# Reading a Nanobody's Interface with an HMA Domain

Begin with Asp60. This acidic residue lies on a helix of the target, and in the starting design several binder residues converge on it. What does a surface with such a residue at its centre ask of its partner?

The target is an HMA domain-containing protein from Bacillota; domains of this family commonly bind metal ions. The binder is a nanobody, a single antibody domain that makes contact mainly through three loops, CDR1, CDR2 and CDR3. Both the structures and the rankings here are computed, and no measured affinity supports them. Residues are numbered sequentially along each chain, not by an antibody scheme.

Target sequence: MKEIKIHIEGMKCEGCVNRVKNVIGSLKDVSTYDVSLENKELVATVKKEKVIPEILSKIDALGFTASVEE

Starting binder sequence: QVQLVESGGGLVQAGGSLRLSCAASGRTSYIAGMGWFRQAPGKERESVAAISIGGSRIHYADSVKGRFTISRDNSKNTVYLQMNSLKPEDTAVYYCAAAYSYAGLNIAAYKYWGQGTQVTVSS

This is the structural model for those sequences.
Amino acid sequence: MKEIKIHIEGMKCEGCVNRVKNVIGSLKDVSTYDVSLENKELVATVKKEKVIPEILSKIDALGFTASVEE
Amino acid sequence: QVQLVESGGGLVQAGGSLRLSCAASGRTSYIAGMGWFRQAPGKERESVAAISIGGSRIHYADSVKGRFTISRDNSKNTVYLQMNSLKPEDTAVYYCAAAYSYAGLNIAAYKYWGQGTQVTVSS
């Protein structure tokens, strides 16, 4: 299990947050996730590092710009 | 780190076509976008094309629109540049690059670079 933080630009309201939560929640290899509008951030626990590209891809498909935080 | 290896360059006559490939290896899980850039002798490196990890965003420089197509494979670790209707002005070293935050054609966003592959278009 690995915790990652992903910065997300383009979320402007709780509707955007809910869309991100919905697509991330569909991923079997994501154990927990929380999306903060205030912090522009997804915090997730992943079972496998290989799911990270899928997370980034799903957020990209919503029209947002995501980057993994160091 | 991320390693990028370009292939597919060469000599081609004007009006011809080439397909460039770029394979990413190493720590590729954080890549959010990849792109192609080029540099002719004595000129600054310029953007050519970029694609986001999901493929939903694609950008082209005006000089190549309608002639070049960027694409990626299902693994998201390889990108291609199909170059059609090549002109002598397209002669350059072509570089593959990767970014952890997709910023289209903004060259400053790209942290990882390949060694380049030469494309020469003869008249």

The site combines target helix residues from Glu49 to Ala61 with the strand residues Lys2 and Thr65 to Val68, and ends at Glu70 in a loop. In the starting design, binder CDR2 surrounds Asp60: Ser52 and Ser56 hydrogen-bond to it, Gly54 reaches it through its backbone, and Arg57 forms a salt bridge. Binder Ile53 lies against target Leu56 and Ser57. In CDR1, Tyr30 rests on target Ile52 and Val68 and hydrogen-bonds to Lys2, while Ser29 touches Glu49 and Pro53. The starting design is the first running best.

## 1. Position 54 in CDR2

Binder Gly54 has no side chain, and its backbone hydrogen-bonds to target Asp60. What happens when a large aromatic ring is added here, by the replacement G54F?

Prediction: the variant ranks far lower, and the running best stays as it is. The model finds no dependable placement for Phe54 on the target. A likely reason is bulk: the ring needs room where glycine needs almost none.

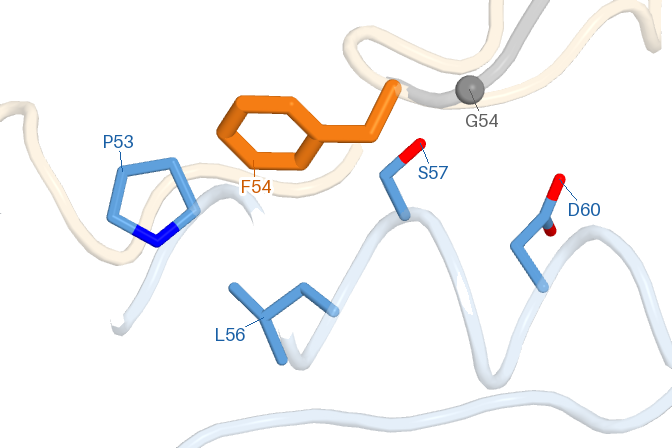
Close-up of G54F, with the old side chain in gray, the new one in orange and target residues Pro53, Leu56, Ser57 and Asp60 in blue. These views use one predicted model apiece and draw its polar contacts as dashes; the text counts only contacts that most of the models share.

## 2. Position 53 in CDR2

Next door, binder Ile53 lies against target Leu56 and Ser57. Does the replacement I53V, which trims a greasy side chain slightly, change the ranking?

Prediction: the two designs rank about level, so the running best is kept. Val53 still meets Leu56 but no longer reaches Ser57. Both side chains are nonpolar, which probably explains why so little changes.

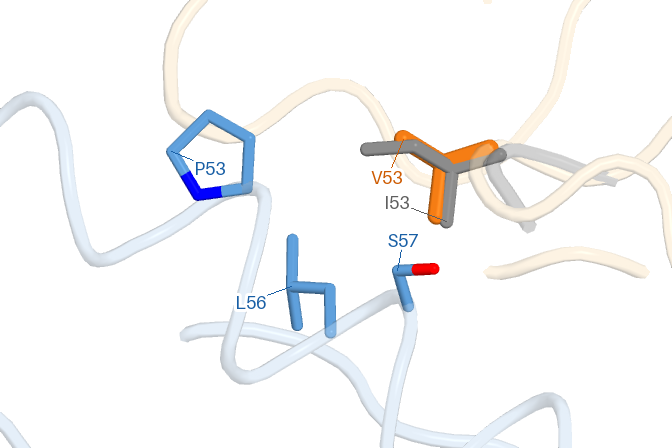
Close-up of I53V beside target residues Pro53, Leu56 and Ser57.

## 3. Positions 30, 57 and 101

Three replacements arrive together: Y30V, R57K and S101Q. Binder Tyr30 touches target Ile52 and Val68 and hydrogen-bonds to Lys2. Arg57 pairs with Asp60, and its side chain also hydrogen-bonds to Thr65 and the backbone of Phe64. Ser101, in CDR3, only brushes Thr65, Ala66 and Ser67. Can the interface absorb all three?

Prediction: this variant ranks far lower, leaving the running best unchanged. None of the three new residues has a trustworthy position. Valine lacks tyrosine's ring and hydroxyl, a plausible part of the loss, but the trial cannot separate that from the other two replacements.

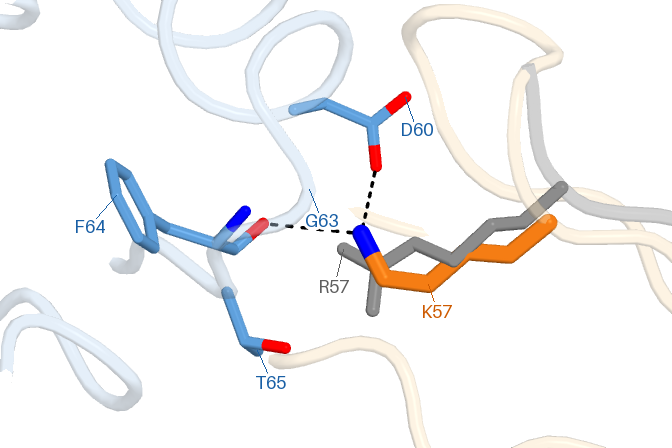
Close-up of R57K with target residues Asp60, Gly63, Phe64 and Thr65.

## 4. Positions 29, 54, 56 and 57

Now consider S29E, G54F, S56N and R57I in one variant. Binder Ser29 touches target Glu49 and Pro53. The other three all engage Asp60: Gly54 through its backbone, Ser56 by hydrogen bonds to both its side chain and its backbone, and Arg57 by charge. What does the combination do?

Prediction: it ranks far lower, and the running best stands. The model offers no reliable contacts for any of the four. G54F alone gives an equally large drop in the first trial, so it may account for much of this one; the separate effects of the others stay unknown.

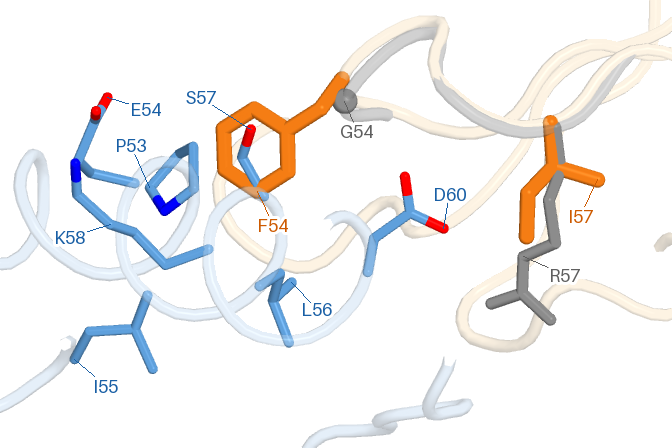
Close-up of R57I and G54F, with the variant laid onto the earlier design's pose, near target residues Pro53, Leu56, Ser57 and Asp60.

## 5. Position 29 in CDR1

Taken alone, binder Ser29 sits against target Glu49 and Pro53. How does the design respond to S29D, which puts a negative charge near a glutamate?

Prediction: the variant ranks about level with the running best, which is retained. Asp29 still touches Pro53, but its charge now lies near the like charge of Glu49. That proximity should be unfavorable, yet any cost appears too small to shift the ranking.

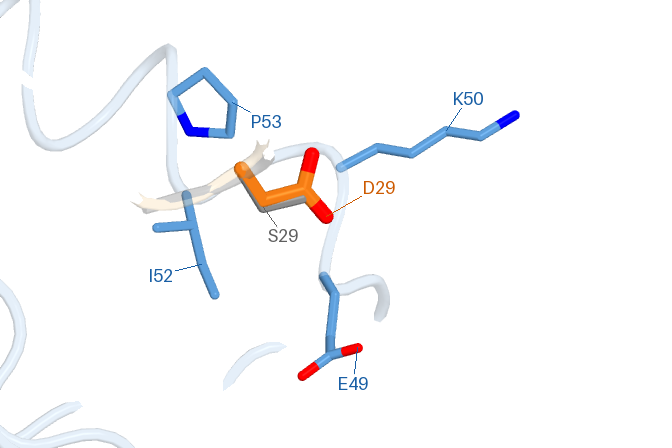
Close-up of S29D near target residues Glu49, Lys50, Ile52 and Pro53.

## 6. Position 52 in CDR2

Binder Ser52 is small and hydrogen-bonds to target Asp60. Arginine is long and positively charged, and Asp60 is negative. Does S52R turn that attraction to advantage?

Prediction: no, the variant ranks far lower and the running best remains. No settled pose emerges for Arg52. Opposite charge alone evidently does not suffice, and the likely obstacle is size, since arginine is much larger than serine.

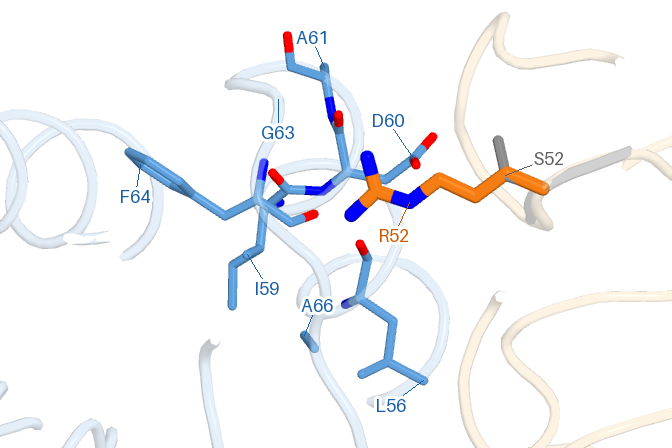
Close-up of S52R, laid onto the earlier design's pose, with target residues Leu56, Asp60, Phe64 and Ala66 among those drawn.

## 7. Position 57 in CDR2

Binder Arg57 forms a salt bridge with target Asp60, and its side chain hydrogen-bonds to Thr65 and the backbone of Phe64. How much of this survives R57T?

Prediction: the variant ranks lower, a plain loss though not among the largest, and the running best is kept. Thr57 makes only slight contact with Asp60. Threonine is shorter and uncharged, so the lost reach and charge probably explain the fall.

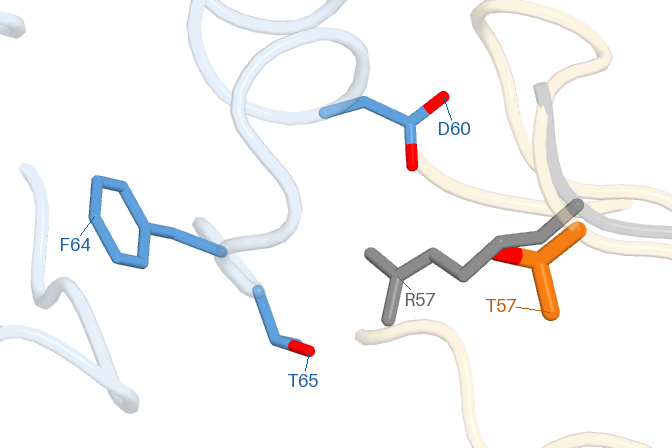
Close-up of R57T with target residues Asp60, Phe64 and Thr65.

## 8. Positions 29, 32 and 54

Three replacements come together: S29F, A32V and G54A. Binder Ser29 touches target Glu49 and Pro53, Ala32 grazes Ala66, and Gly54 uses its backbone to hydrogen-bond with Asp60. Do larger nonpolar side chains suit these places?

Prediction: the variant ranks higher and becomes the running best, so all three are carried forward. Phe29 now covers Glu49, Lys50 and Pro53, and Val32 meets Leu56. Ala54 keeps the backbone hydrogen bond and adds contact with Ser57, Asp60 and Ala61. Nearby, Ile53 gains contact with Asp60 and a backbone hydrogen bond to it, while Arg57's side chain gains one to the backbone of Gly63. Added nonpolar contact is a reasonable explanation, but credit cannot be divided among the three.

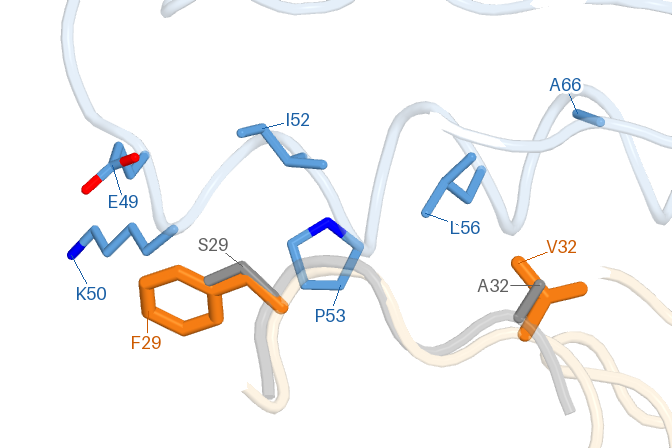
Close-up of S29F and A32V with target residues Glu49, Lys50, Pro53, Leu56 and Ala66 among those drawn.

## 9. Positions 29, 52, 53 and 102

From this new running best, F29K, S52Q, I53V and Y102L are made at once. Binder Phe29 covers target Glu49, Lys50 and Pro53; Ser52 hydrogen-bonds to Asp60; Ile53 touches Pro53, Leu56, Ser57 and Asp60; and Tyr102 grazes Thr65. What follows?

Prediction: the variant ranks far lower, and the running best holds. No residue of the four is placed with confidence. Lysine gives up the aromatic surface of Phe29 and brings a positive charge near Lys50, which may contribute, but the cause is not isolated.

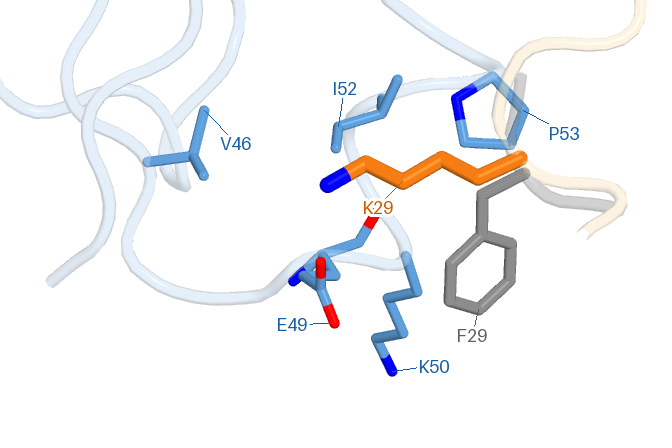
Close-up of F29K, laid onto the earlier design's pose, near target residues Glu49, Lys50, Ile52 and Pro53.

## 10. Positions 27, 30, 52 and 57

The next set is R27K, Y30W, S52K and R57S. In the running best, binder Arg27 pairs with target Glu70, Tyr30 rests on Ile52 and Val68, Ser52 hydrogen-bonds to Asp60, and Arg57's side chain hydrogen-bonds to Thr65 and the backbone of Gly63. Would these substitutes serve as well?

Prediction: they rank far lower together, and nothing is carried forward. Again the model gives no firm pose for the new residues. S52K puts another long, positive side chain where S52R alone fares badly on the starting design, so size at 52 is a fair suspicion, not a proven cause.

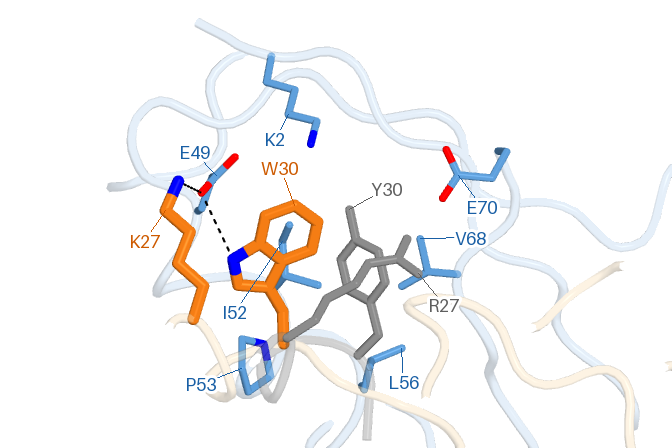
Close-up of Y30W and R27K with target residues Lys2, Glu49, Ile52, Val68 and Glu70 among those drawn.

## 11. Positions 30, 31 and 57

Here the replacements are Y30I, I31T and R57H. Binder Tyr30 lies on target Ile52 and Val68, Ile31 lightly touches Leu56, and Arg57 hydrogen-bonds to Thr65 and the backbone of Gly63. Can isoleucine stand in for tyrosine in this company?

Prediction: the variant ranks far lower, and the running best is unchanged. Ile30 and Thr31 hold no lasting contact with the target. His57 touches Gly63 and hydrogen-bonds to the backbone of Phe64. Phe29 gains Ile52 but loses Lys50, and Gly55 gains a backbone hydrogen bond to Asp60. The loss of tyrosine's aromatic contact is a likely contributor, though the three replacements remain entangled.

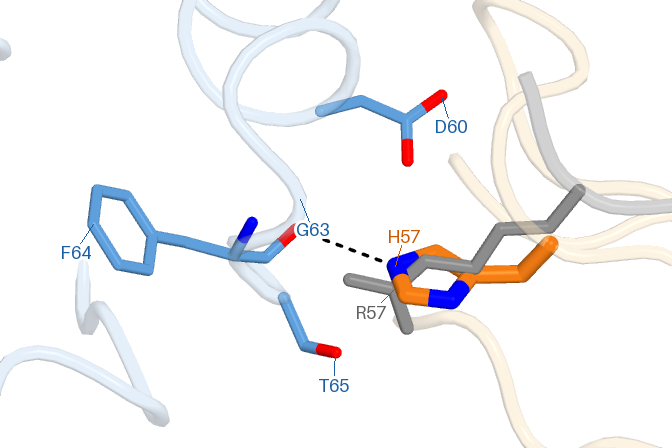
Close-up of R57H with target residues Asp60, Gly63, Phe64 and Thr65.

## 12. Positions 33, 100, 101 and 107

Consider G33D, Y100R, S101E and I107E. Binder Tyr100 grazes target Ala66, Ser67 and Glu70, and Ser101 brushes Thr65, Ala66 and Ser67. Gly33 and Ile107 have no lasting contact. What do four charged residues bring?

Prediction: the variant ranks higher and is the new running best, with all four carried forward. Arg100 forms a salt bridge with Glu70, a natural match of opposite charges and a plausible source of gain. Glu101 just grazes Ser67, while Asp33 and Glu107 still lack lasting contact. Elsewhere, Arg27 gains a salt bridge with Glu49 and Tyr102 settles on Thr65, but Val32 loses its firmer contact with Leu56 and Arg57 its hydrogen bond to Thr65. The individual shares are unknown.

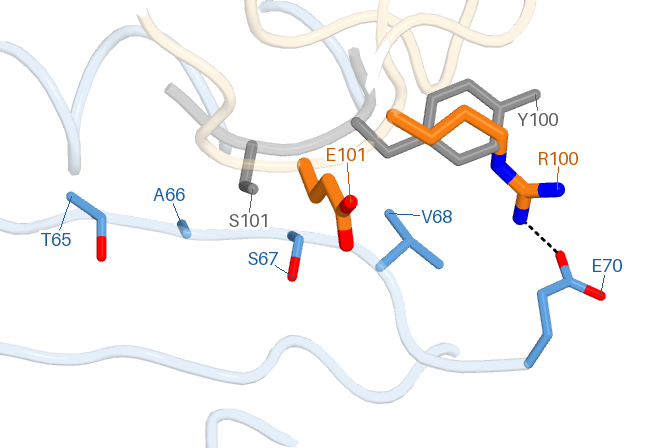
Close-up of Y100R and S101E near target residues Thr65, Ala66, Ser67 and Glu70, among others.

## 13. Positions 29, 52, 53 and 56

F29W, S52A, I53F and S56A now change together. Binder Phe29 covers target Glu49, Lys50 and Pro53, and Ile53 spans Pro53, Leu56, Ser57 and Asp60. Ser52 and Ser56 hydrogen-bond to Asp60. Do larger rings make up for two missing hydroxyls?

Prediction: the variant ranks far lower, and the running best stays. No dependable pose is found for the four. Alanine cannot make the serine side-chain hydrogen bonds, which may matter beside Asp60, but the larger rings could matter too.

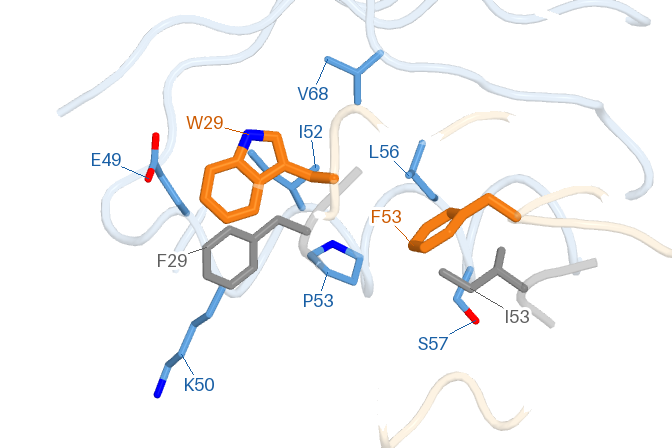
Close-up of F29W and I53F with target residues Glu49, Lys50, Pro53, Leu56 and Ser57 among those drawn.

## 14. Positions 29, 53 and 102

The replacements are F29Q, I53L and Y102V. Binder Phe29 covers target Glu49, Lys50 and Pro53; Ile53 touches Pro53, Leu56, Ser57 and Asp60, with a backbone hydrogen bond to the last; Tyr102 rests on Thr65. Is keeping some contact at each position enough?

Prediction: it is not; the variant ranks far lower, and the running best is retained. Gln29 hydrogen-bonds to Glu49 and touches Pro53. Leu53 keeps Leu56 and Ser57 but loses Pro53, Asp60 and the backbone hydrogen bond. Val102 still meets Thr65, and Val32 gains Ser67. Reduced contact at 29 and 53 is a likely factor, but their shares cannot be separated.

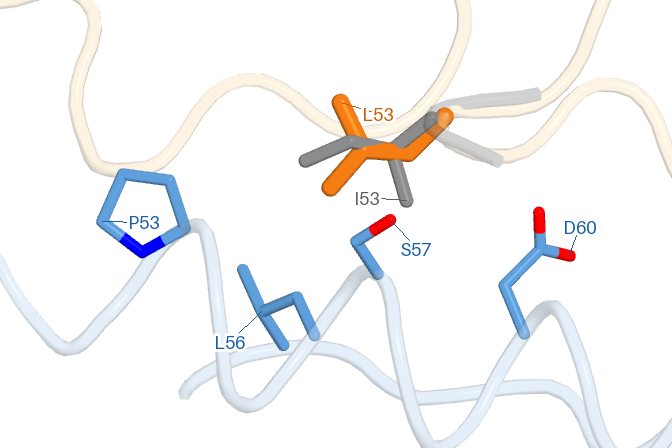
Close-up of I53L with target residues Pro53, Leu56, Ser57 and Asp60.

## 15. Positions 32, 52 and 53

V32K, S52R and I53M are made together. Binder Val32 lightly touches target Leu56, Ala66 and Ser67; Ser52 hydrogen-bonds to Asp60; Ile53 covers Pro53, Leu56, Ser57 and Asp60. Does the improved background make room for longer side chains?

Prediction: the variant ranks far lower, and the running best remains. The new side chains have no reliable placement. S52R alone gives a similarly large fall on the starting design, so it is a likely contributor; V32K and I53M are not tested separately.

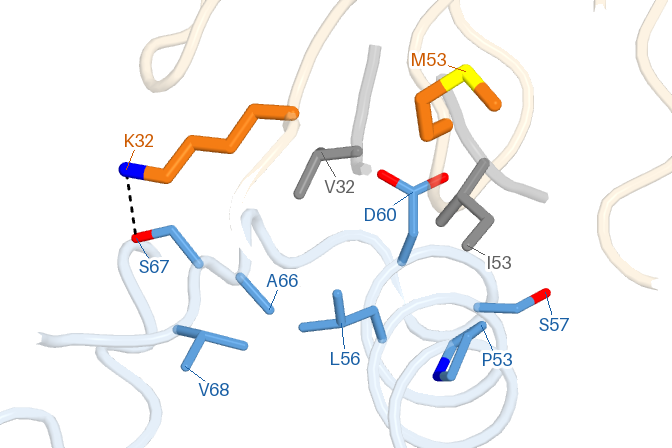
Close-up of I53M and V32K with target residues Pro53, Leu56, Asp60, Ala66 and Ser67 among those drawn.

## 16. Position 32 in CDR1

Finally, binder Val32 alone becomes threonine, V32T. It has only light contact with target Leu56, Ala66 and Ser67. Does a more polar side chain of similar size matter?

Prediction: the variant ranks higher, becoming the running best with V32T added. Yet Thr32 touches the same three residues just as lightly, so the contacts do not explain the gain.

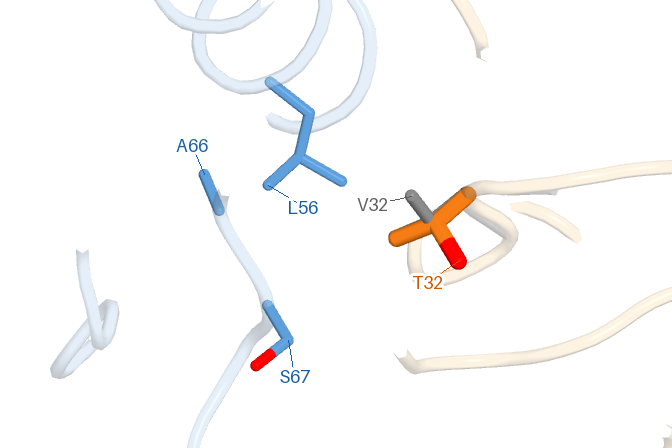
Close-up of V32T near target residues Leu56, Ala66 and Ser67.

## What this target wants from a binder

The last running best is the overall best, and it ranks far higher than the starting design. It carries S29F, A32T, G33D, G54A, Y100R, S101E and I107E.

Final binder sequence: QVQLVESGGGLVQAGGSLRLSCAASGRTFYITDMGWFRQAPGKERESVAAISIAGSRIHYADSVKGRFTISRDNSKNTVYLQMNSLKPEDTAVYYCAAAREYAGLNEAAYKYWGQGTQVTVSS

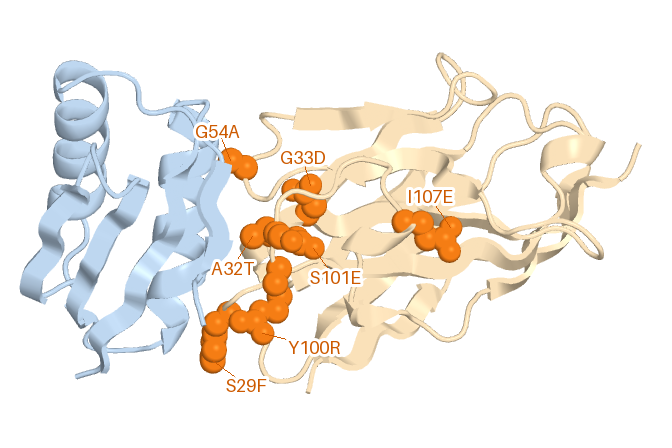
The whole final complex, with the target in pale blue, the binder in pale orange and the side chains that differ from the start as orange spheres.

The predictions favor a compact, polar CDR2 around target Asp60. Binder position 52 wants a small serine: arginine alone fares badly there, and every combination that changes it falls too. Ser56 also hydrogen-bonds to Asp60, though its replacements are tested only in company. Position 54 should stay small, since phenylalanine fails alone while alanine sits within an improved set. Position 53 suits a branched nonpolar side chain; valine matches isoleucine on the starting design, whereas other choices appear only in failed combinations.

In CDR1, an aromatic residue at 29 covers target Glu49, Lys50 and Pro53 in the best design, though serine and aspartate rank level on the starting one. Tyr30 is worth keeping for its contact with Ile52 and Val68 and its hydrogen bond to Lys2, but its replacements never stand alone. Threonine is favored at 32, for reasons the contacts leave open.

Toward the edge, positive side chains suit the target's acids: Arg27 pairs with Glu49 and Arg100 with Glu70, while Tyr102 rests on Thr65. Arg57 matters on the starting design, where threonine ranks lower, but it is not among the main contacts of the final one. Above all, avoid bulk beside Asp60, even when its charge looks complementary.